Minibinder variants against a bacterial HTH arsR-type domain

A histidine stands at the centre of the binding site on this target, a bacterial HTH arsR-type domain-containing protein. Its helix is flanked by strands bearing tyrosines and a leucine, and arginines and lysines ring the site. The binder has 94 residues. Every structure and binding outcome described here is computed, not measured.

Target sequence: MKTEDHSFLKSETIENVSRIFKVLADPTRIKILYLLSQEECNVNHIAEVLEMSQSAVSHQLSMLRNLRLVKYRREEKTLFYSCDDEHVISLLKQAIEHSEHH

Starting binder: PKLLSEEDQRRMFDKMDELMALLNQYAAAHKAGASDAELSAIVKSMRKIERQLAAIEGGEEGLDEMFFKMNAKYLGEMDPNFDEAQFRRLFDAN

A model of the two together, with the target as the first chain:
């Protein structure tokens, strides 16, 4: 039953929002998503920039793809990754801006 | 890190998809009340893939613990009832 005084979030919405912030509360994922918000990258490039093994980067990308936060396109034999969720990237960028000004 | 050939990158991509499917299978089984034996079978499959991934990268040291930590973090994000100690026992046993 709805009330007009103030709105309550549905349990499903609360769970989904909580999951988004849990996923974003990971320094490695923040680094990957921010890098991909600036340019398309293959695994080798991400691994080099972040000083991570390619297995670790591939694992993170697979998780982020399953969470629908990144996507890829195939160009010949190479996969190029980019951000797939403009709303989550916008949240991330606002959190970064807040951190830099507080 | 060592540059991987495009063929090895493709193999890694496919195996990571398999690993992700097994992680989701583990989460679903745990939510359904699966026994340690049932969960152990899934972890055994995950460990096989992780060893194959490590071989593609030339057997870099420390990858086992990295896989454990990344998998446990993912499972904990997806399931508030995730039991990390249980997962560690099953990981170490396989």
């Amino acid at each position: 039953m709805k009330t007009e005084d103030h709105s309550f979030l549905k349990s499903e919405t609360i769970e989904n929002v909580s999951r988004i912030f849990k996923v974003l509360a990971d320094p490695t994922r923040i680094k990957i998503l921010y890098l991909l918000s600036q340019e398309e990258c293959n695994v080798n490039h991400i691994a080099e920039v972040l000083e991570m093994s390619q297995s670790a980067v591939s694992h993170q990308l697979s998780m982020l793809r399953n969470l629908r936060l990144v996507k890829y396109r195939r160009e010949e034999k190479t996969l190029f990754y980019s951000c797939d969720d403009e709303h989550v990237i916008s949240l991330l960028k606002q959190a970064i801006e807040h951190s830099e000004h507080h | 890190p060592k540059l991987l050939s495009e063929e090895d990158q493709r193999r890694m991509f496919d195996k990571m998809d398999e690993l992700m499917a097994l992680l989701n299978q583990y989460a679903a089984a745990h939510k359904a009340g699966a026994s340690d034996a049932e969960l152990s079978a899934i972890v055994k499959s995950m460990r096989k893939i992780e060893r194959q991934l490590a071989a593609i990268e030339g057997g870099e040291e420390g990858l086992d613990e990295m896989f454990f930590k990344m998998n446990a973090k993912y499972l904990g994000e997806m399931d508030p009832n995730f039991d990390e100690a249980q997962f560690r026992r099953l990981f170490d046993a396989n």

Binder helices 1 and 3 meet around target His59, while the binder's N-terminal loop reaches target Asn44 and Gln54. Each mutant is made from, and compared with, the best design so far, called the template. All edits are to the binder.

Mutant 1. The E6K variant is expected to bind on par with the template. Glu6, in binder helix 1, rests against target Lys77 and hydrogen-bonds to Thr78, whereas Lys6 only grazes them. Those contacts seem to contribute little, and the edit is not kept.

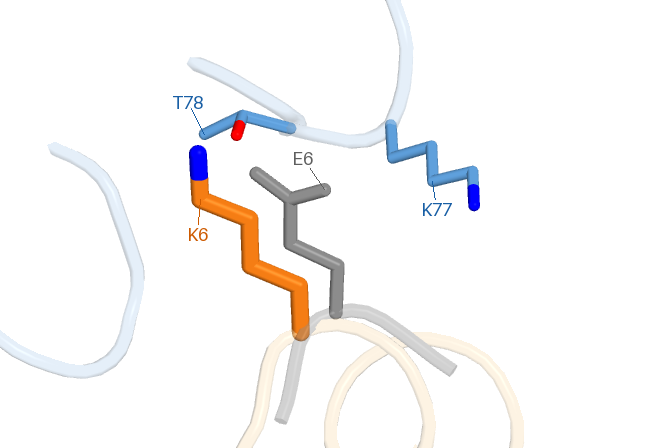
E6K beside target Lys77 and Thr78, with the old side chain gray, the new one orange and target residues blue. These views use one predicted model apiece and draw its polar contacts as dashes; the text counts only contacts that most of the models share.

Mutant 2. If M20Y and E57V are introduced, binding is predicted to weaken greatly. In the template, Met20 of helix 1 lies against target Ser62, Met63 and Asn66, and Glu57 of helix 2 hydrogen-bonds to the target backbone at Gln54 and Ser55. The mutant cannot be placed reliably on the target, so its contacts are unknown. A rigid ring may not fit where flexible methionine does, but the edits are not separated. Both are dropped.

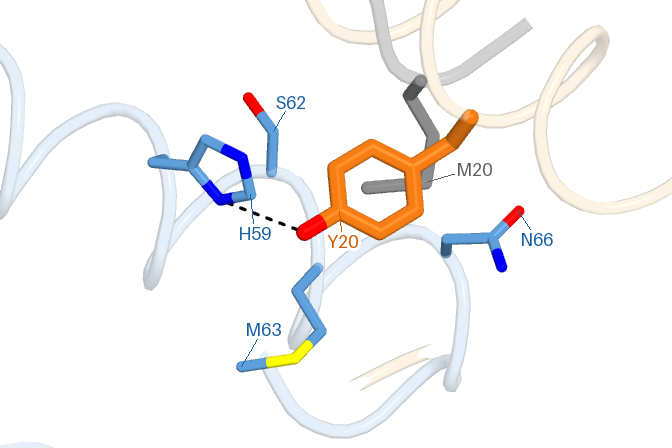
M20Y with target His59, Ser62, Met63 and Asn66.

Mutant 3. The binder receives R10K, and the predicted outcome is no change in binding. Arg10 in helix 1 sits near another positive charge, target Arg74. Lys10 keeps that charge and makes no lasting target contact, apparently offering nothing new. The template stays.

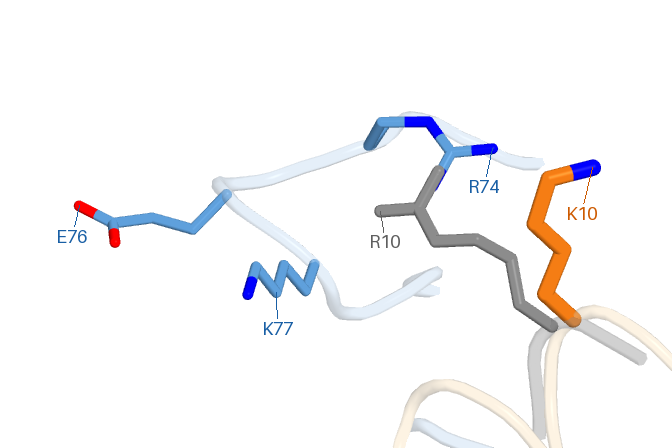
R10K with target Arg74, Glu76 and Lys77.

Mutant 4. With R10V, predicted binding goes up. Valine removes the positive charge beside target Arg74 and lightly brushes Arg74, Lys77 and Leu79. Binder Glu7 gains a salt bridge to target Lys77, and binder Met66 meets target Ser55. Since lysine brings no benefit, a small uncharged side chain probably suits this basic patch better. This mutant becomes the template.

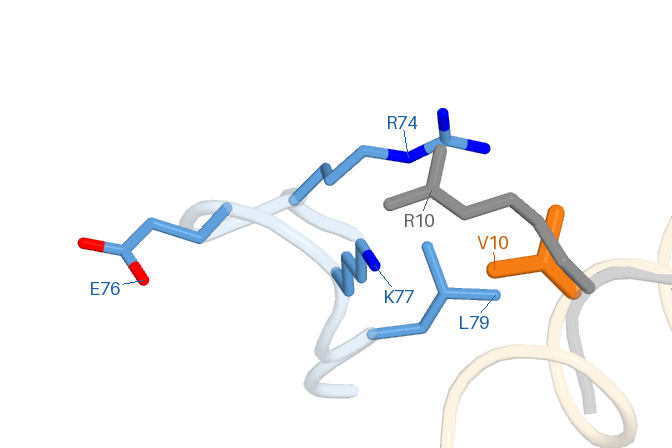
R10V with target Arg74, Glu76, Lys77 and Leu79.

Mutant 5. For L3Q with F13W, the computed call is weakened binding. Binder Leu3 leans on target Asn44, which Gln3 hardly reaches. In helix 1, Phe13 nestles among target Arg65, Tyr72, Leu79 and Tyr81, but Trp13 retains only Tyr72 and Leu79. Polar links from binder Leu4, Glu6 and Glu7 also disappear. Tryptophan may be too bulky, though the loop edit could share the blame. Neither is kept.

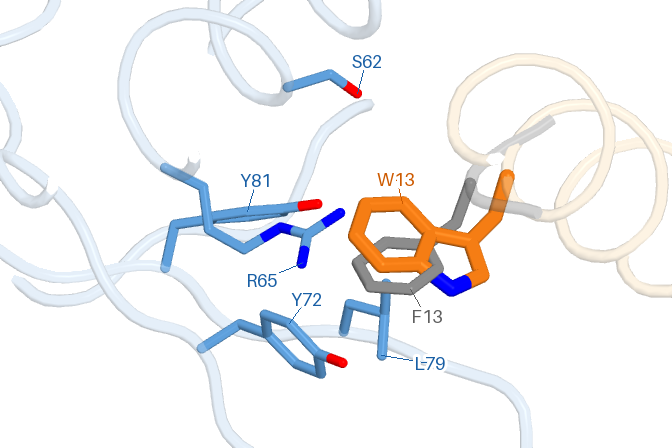
F13W with target Ser62, Arg65, Tyr72, Leu79 and Tyr81.

Mutant 6. The variant with Q9R and E77D is predicted to bind more weakly than the template. Gln9 in helix 1 only skims the target, while Arg9 contacts target Asn44 and hydrogen-bonds to Gln54. Binder residues 2 to 4 lose contacts with those same partners, suggesting that arginine displaces the loop. In helix 3, Asp77 preserves the salt bridge to target Arg29, though a cost from shortening it cannot be excluded. Both edits are dropped.

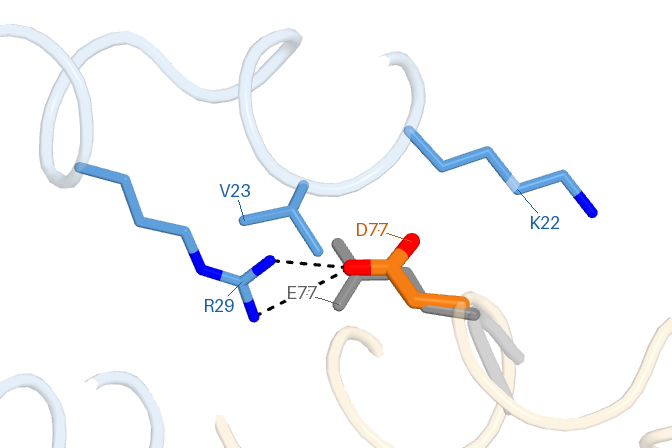
E77D with target Lys22, Val23 and Arg29.

Mutant 7. If E6R and E77K are introduced, binding is expected to weaken sharply. Binder Arg6 still hydrogen-bonds to target Thr78, but binder Lys77 turns the salt bridge with target Arg29 into a pairing of like charges. Helix 1 also loses contacts with target Ser62 and Asn66. Repulsion from a basic surface is a plausible cause, and either charge reversal could contribute. Neither is carried forward.

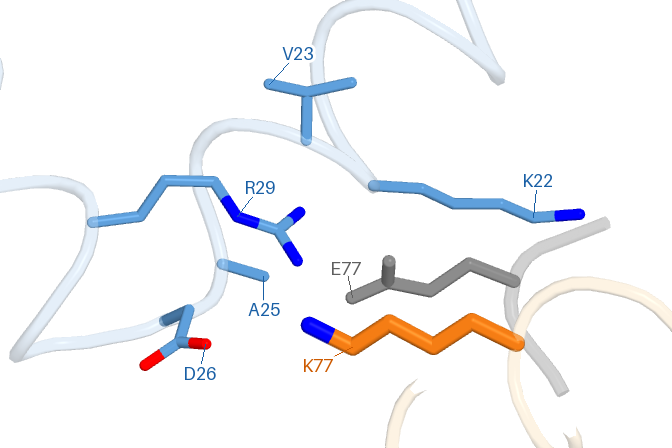
E77K with target Lys22, Val23, Ala25, Asp26 and Arg29.

Mutant 8. Two edits are made, Q9N and M70V, and modelled binding shows no real change. Binder Asn9 gains a hydrogen bond to target Asn44. In helix 3, Met70 covers target Ala56, His59 and Gln60, whereas Val70 touches His59 and Met63. Binder Lys73 loses its salt bridge to target Asp26. Gains and losses may cancel, and the template stays.

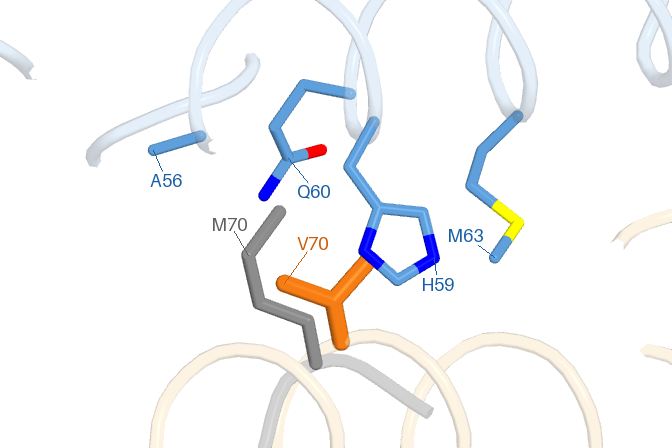
M70V with target Ala56, His59, Gln60 and Met63.

Mutant 9. With E6D and M16F, predicted binding stays put. Binder Asp6 reproduces the glutamate's contacts. In helix 1, Phe16 lies on target Ser58, His59 and Ser62, much as Met16 does, though without the Ser55 contact or the backbone hydrogen bond to Ser62. This surface seems to accept either hydrophobic side chain. The pair is not adopted.

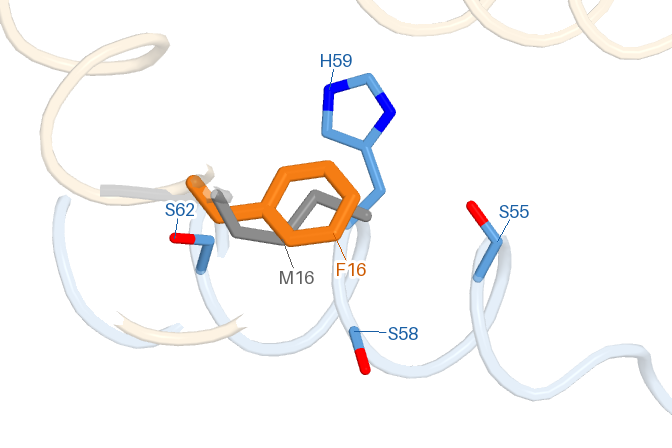
M16F with target Ser58, His59 and Ser62.

Mutant 10. For E6D alone, the computed call is unchanged binding. The shorter acid still rests on target Lys77 and hydrogen-bonds to Thr78, so glutamate's extra reach appears unnecessary. The template retains Glu6.

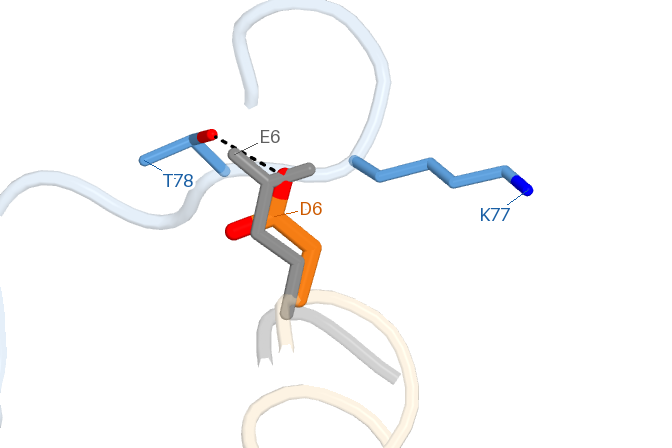
E6D with target Lys77 and Thr78.

Mutant 11. The variant with E6L and L23V is expected to bind about as well as the template. Binder Leu6 stays against target Lys77 but cannot hydrogen-bond to Thr78 through its side chain. Further along helix 1, Val23 gives up the faint contact of Leu23 with target His59 and Met63. Both interactions look dispensable, and neither edit is kept.

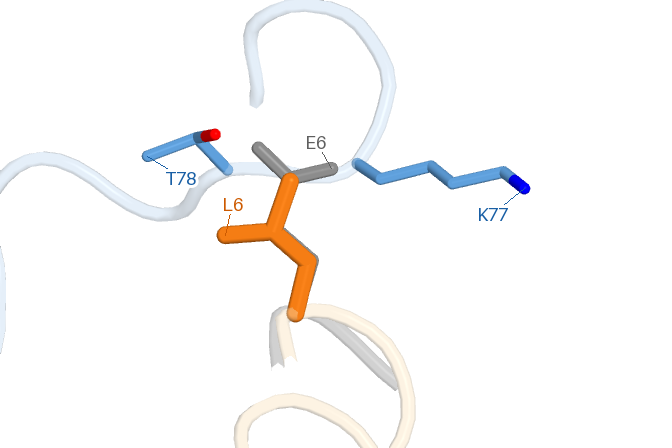
E6L with target Lys77 and Thr78.

Mutant 12. If E7D and N24D are introduced into helix 1, binding is predicted to weaken. Binder Asp7 maintains the salt bridge to target Lys77, but Asp24 loses the hydrogen bond that Asn24 makes to target Asn66. The backbone hydrogen bond between binder Met16 and target Ser62 also goes. Aspartate lacks the amide's donor group, which may explain the decline, although neither edit is tested alone. Both are dropped.

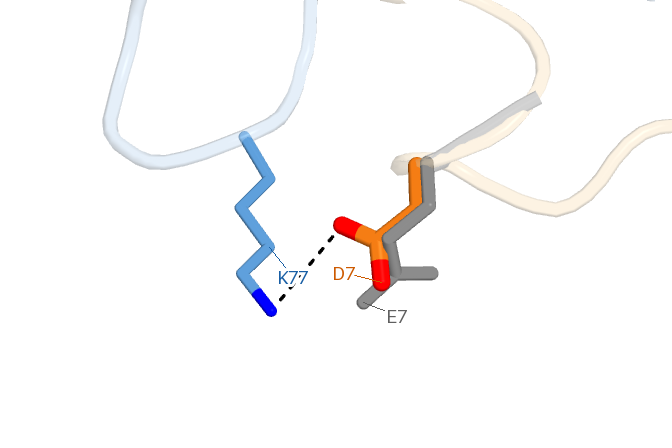
E7D with target Lys77.

Mutant 13. Helix 1 receives D17Y and L19N, and the expected outcome is no change in binding. Binder Asp17 forms a salt bridge with target Arg65; Tyr17 lies against that arginine instead, perhaps making up for the lost charge pair. Binder position 19 only brushes target His59 with either side chain. The template stays.

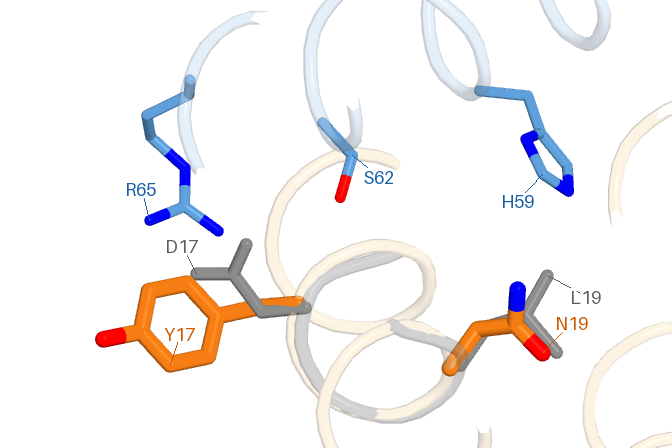
D17Y and L19N with target His59, Ser62 and Arg65.

Mutant 14. With K2N and Y74F, modelled binding holds steady. Asn2 in the binder's loop loses the backbone hydrogen bond of Lys2 to target Gln54. In helix 3, Phe74 remains on target Met63 but lacks the hydroxyl that bonds to Asn66. Neither bond seems essential, and neither edit is adopted.

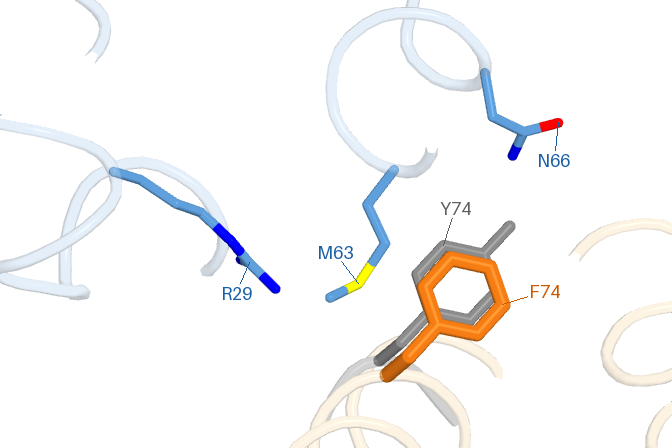
Y74F with target Arg29, Met63 and Asn66.

Mutant 15. For E77I, the computed call is unchanged binding. Isoleucine gives up the salt bridge to target Arg29 and settles against Arg19, Lys22 and Val23. Nonpolar contact with the valine and the stems of the basic side chains apparently compensates. The template retains Glu77.

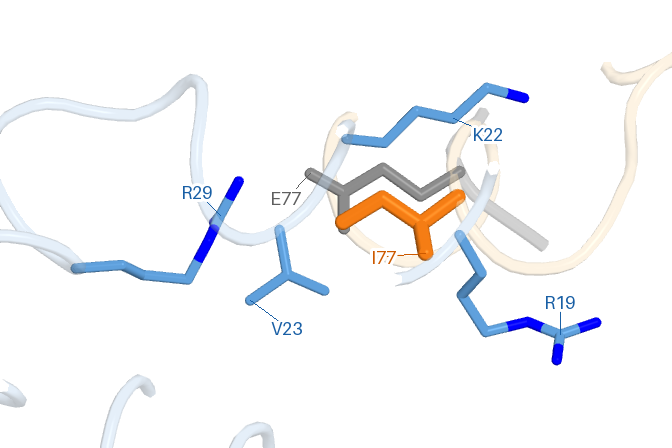
E77I with target Arg19, Lys22, Val23 and Arg29.

Mutant 16. The variant with E6D and E57T is predicted to bind more strongly than the template. Binder Asp6 keeps its hold on target Lys77 and Thr78, and E6D alone is neutral, which points to E57T or its combination with E6D. Yet binder Thr57 loses the glutamate's hydrogen bonds to target Gln54 and Ser55 and scarcely reaches Ser55. The contacts do not explain the gain. Both edits enter the template.

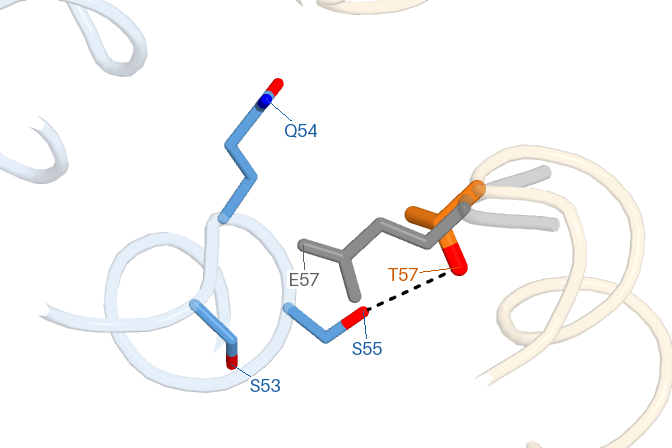
E57T with target Ser53, Gln54 and Ser55.

Mutant 17. If F13H is introduced, binding is predicted to improve. Like Phe13, binder His13 fits against target Arg65, Tyr72 and Leu79, and it also contacts and hydrogen-bonds to Tyr81. Binder Asp17 gains a hydrogen bond to target Ser62, while binder Met12 and Met16 regain target Ser58 and Ser55, respectively. A compact polar ring seems to suit this partly polar pocket. The edit is kept.

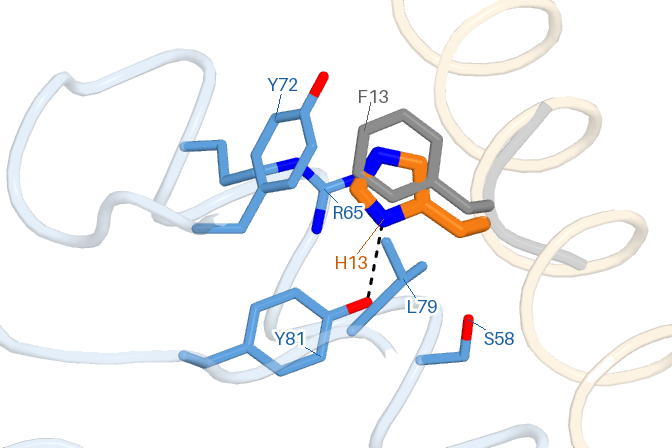
F13H with target Ser58, Arg65, Tyr72, Leu79 and Tyr81.

The best design overall is mutant 17, carrying E6D, R10V, F13H and E57T. It is predicted to bind far better than the starting binder, and its interface is modelled with confidence.

Final binder: PKLLSDEDQVRMHDKMDELMALLNQYAAAHKAGASDAELSAIVKSMRKIERQLAAITGGEEGLDEMFFKMNAKYLGEMDPNFDEAQFRRLFDAN

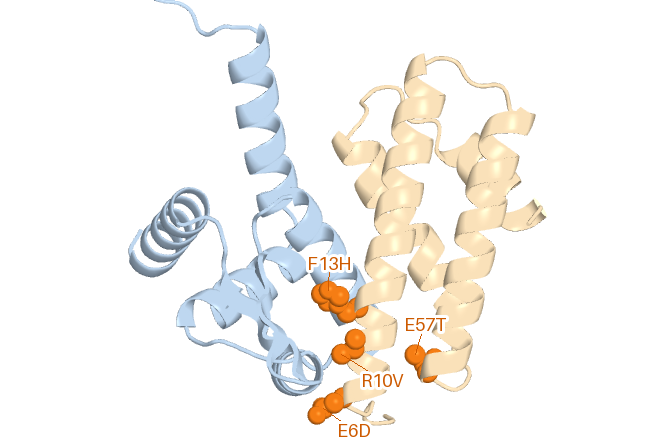
The final complex, with the target pale blue, the binder pale orange and side chains that differ from the start as orange spheres.

The predictions favor a binder that covers the target's His59 helix with largely hydrophobic side chains, here Met12, Met16, Met20, Met66, Phe67, Met70 and Tyr74. Toward the target's strands, they favor a small uncharged residue at binder position 10 and a compact hydrogen-bonding ring at 13. Threonine is preferred to glutamate at 57, at least alongside Asp6. Binder position 6 is permissive, and 77 accepts either glutamate or isoleucine.

The cautions all come from paired edits and are therefore less certain. The predictions argue most strongly against combining Tyr20 with Val57 in the binder, or placing positive charges at both 6 and 77. They also suggest keeping binder Leu3 and the amide of Asn24, and avoiding arginine at 9 and tryptophan at 13.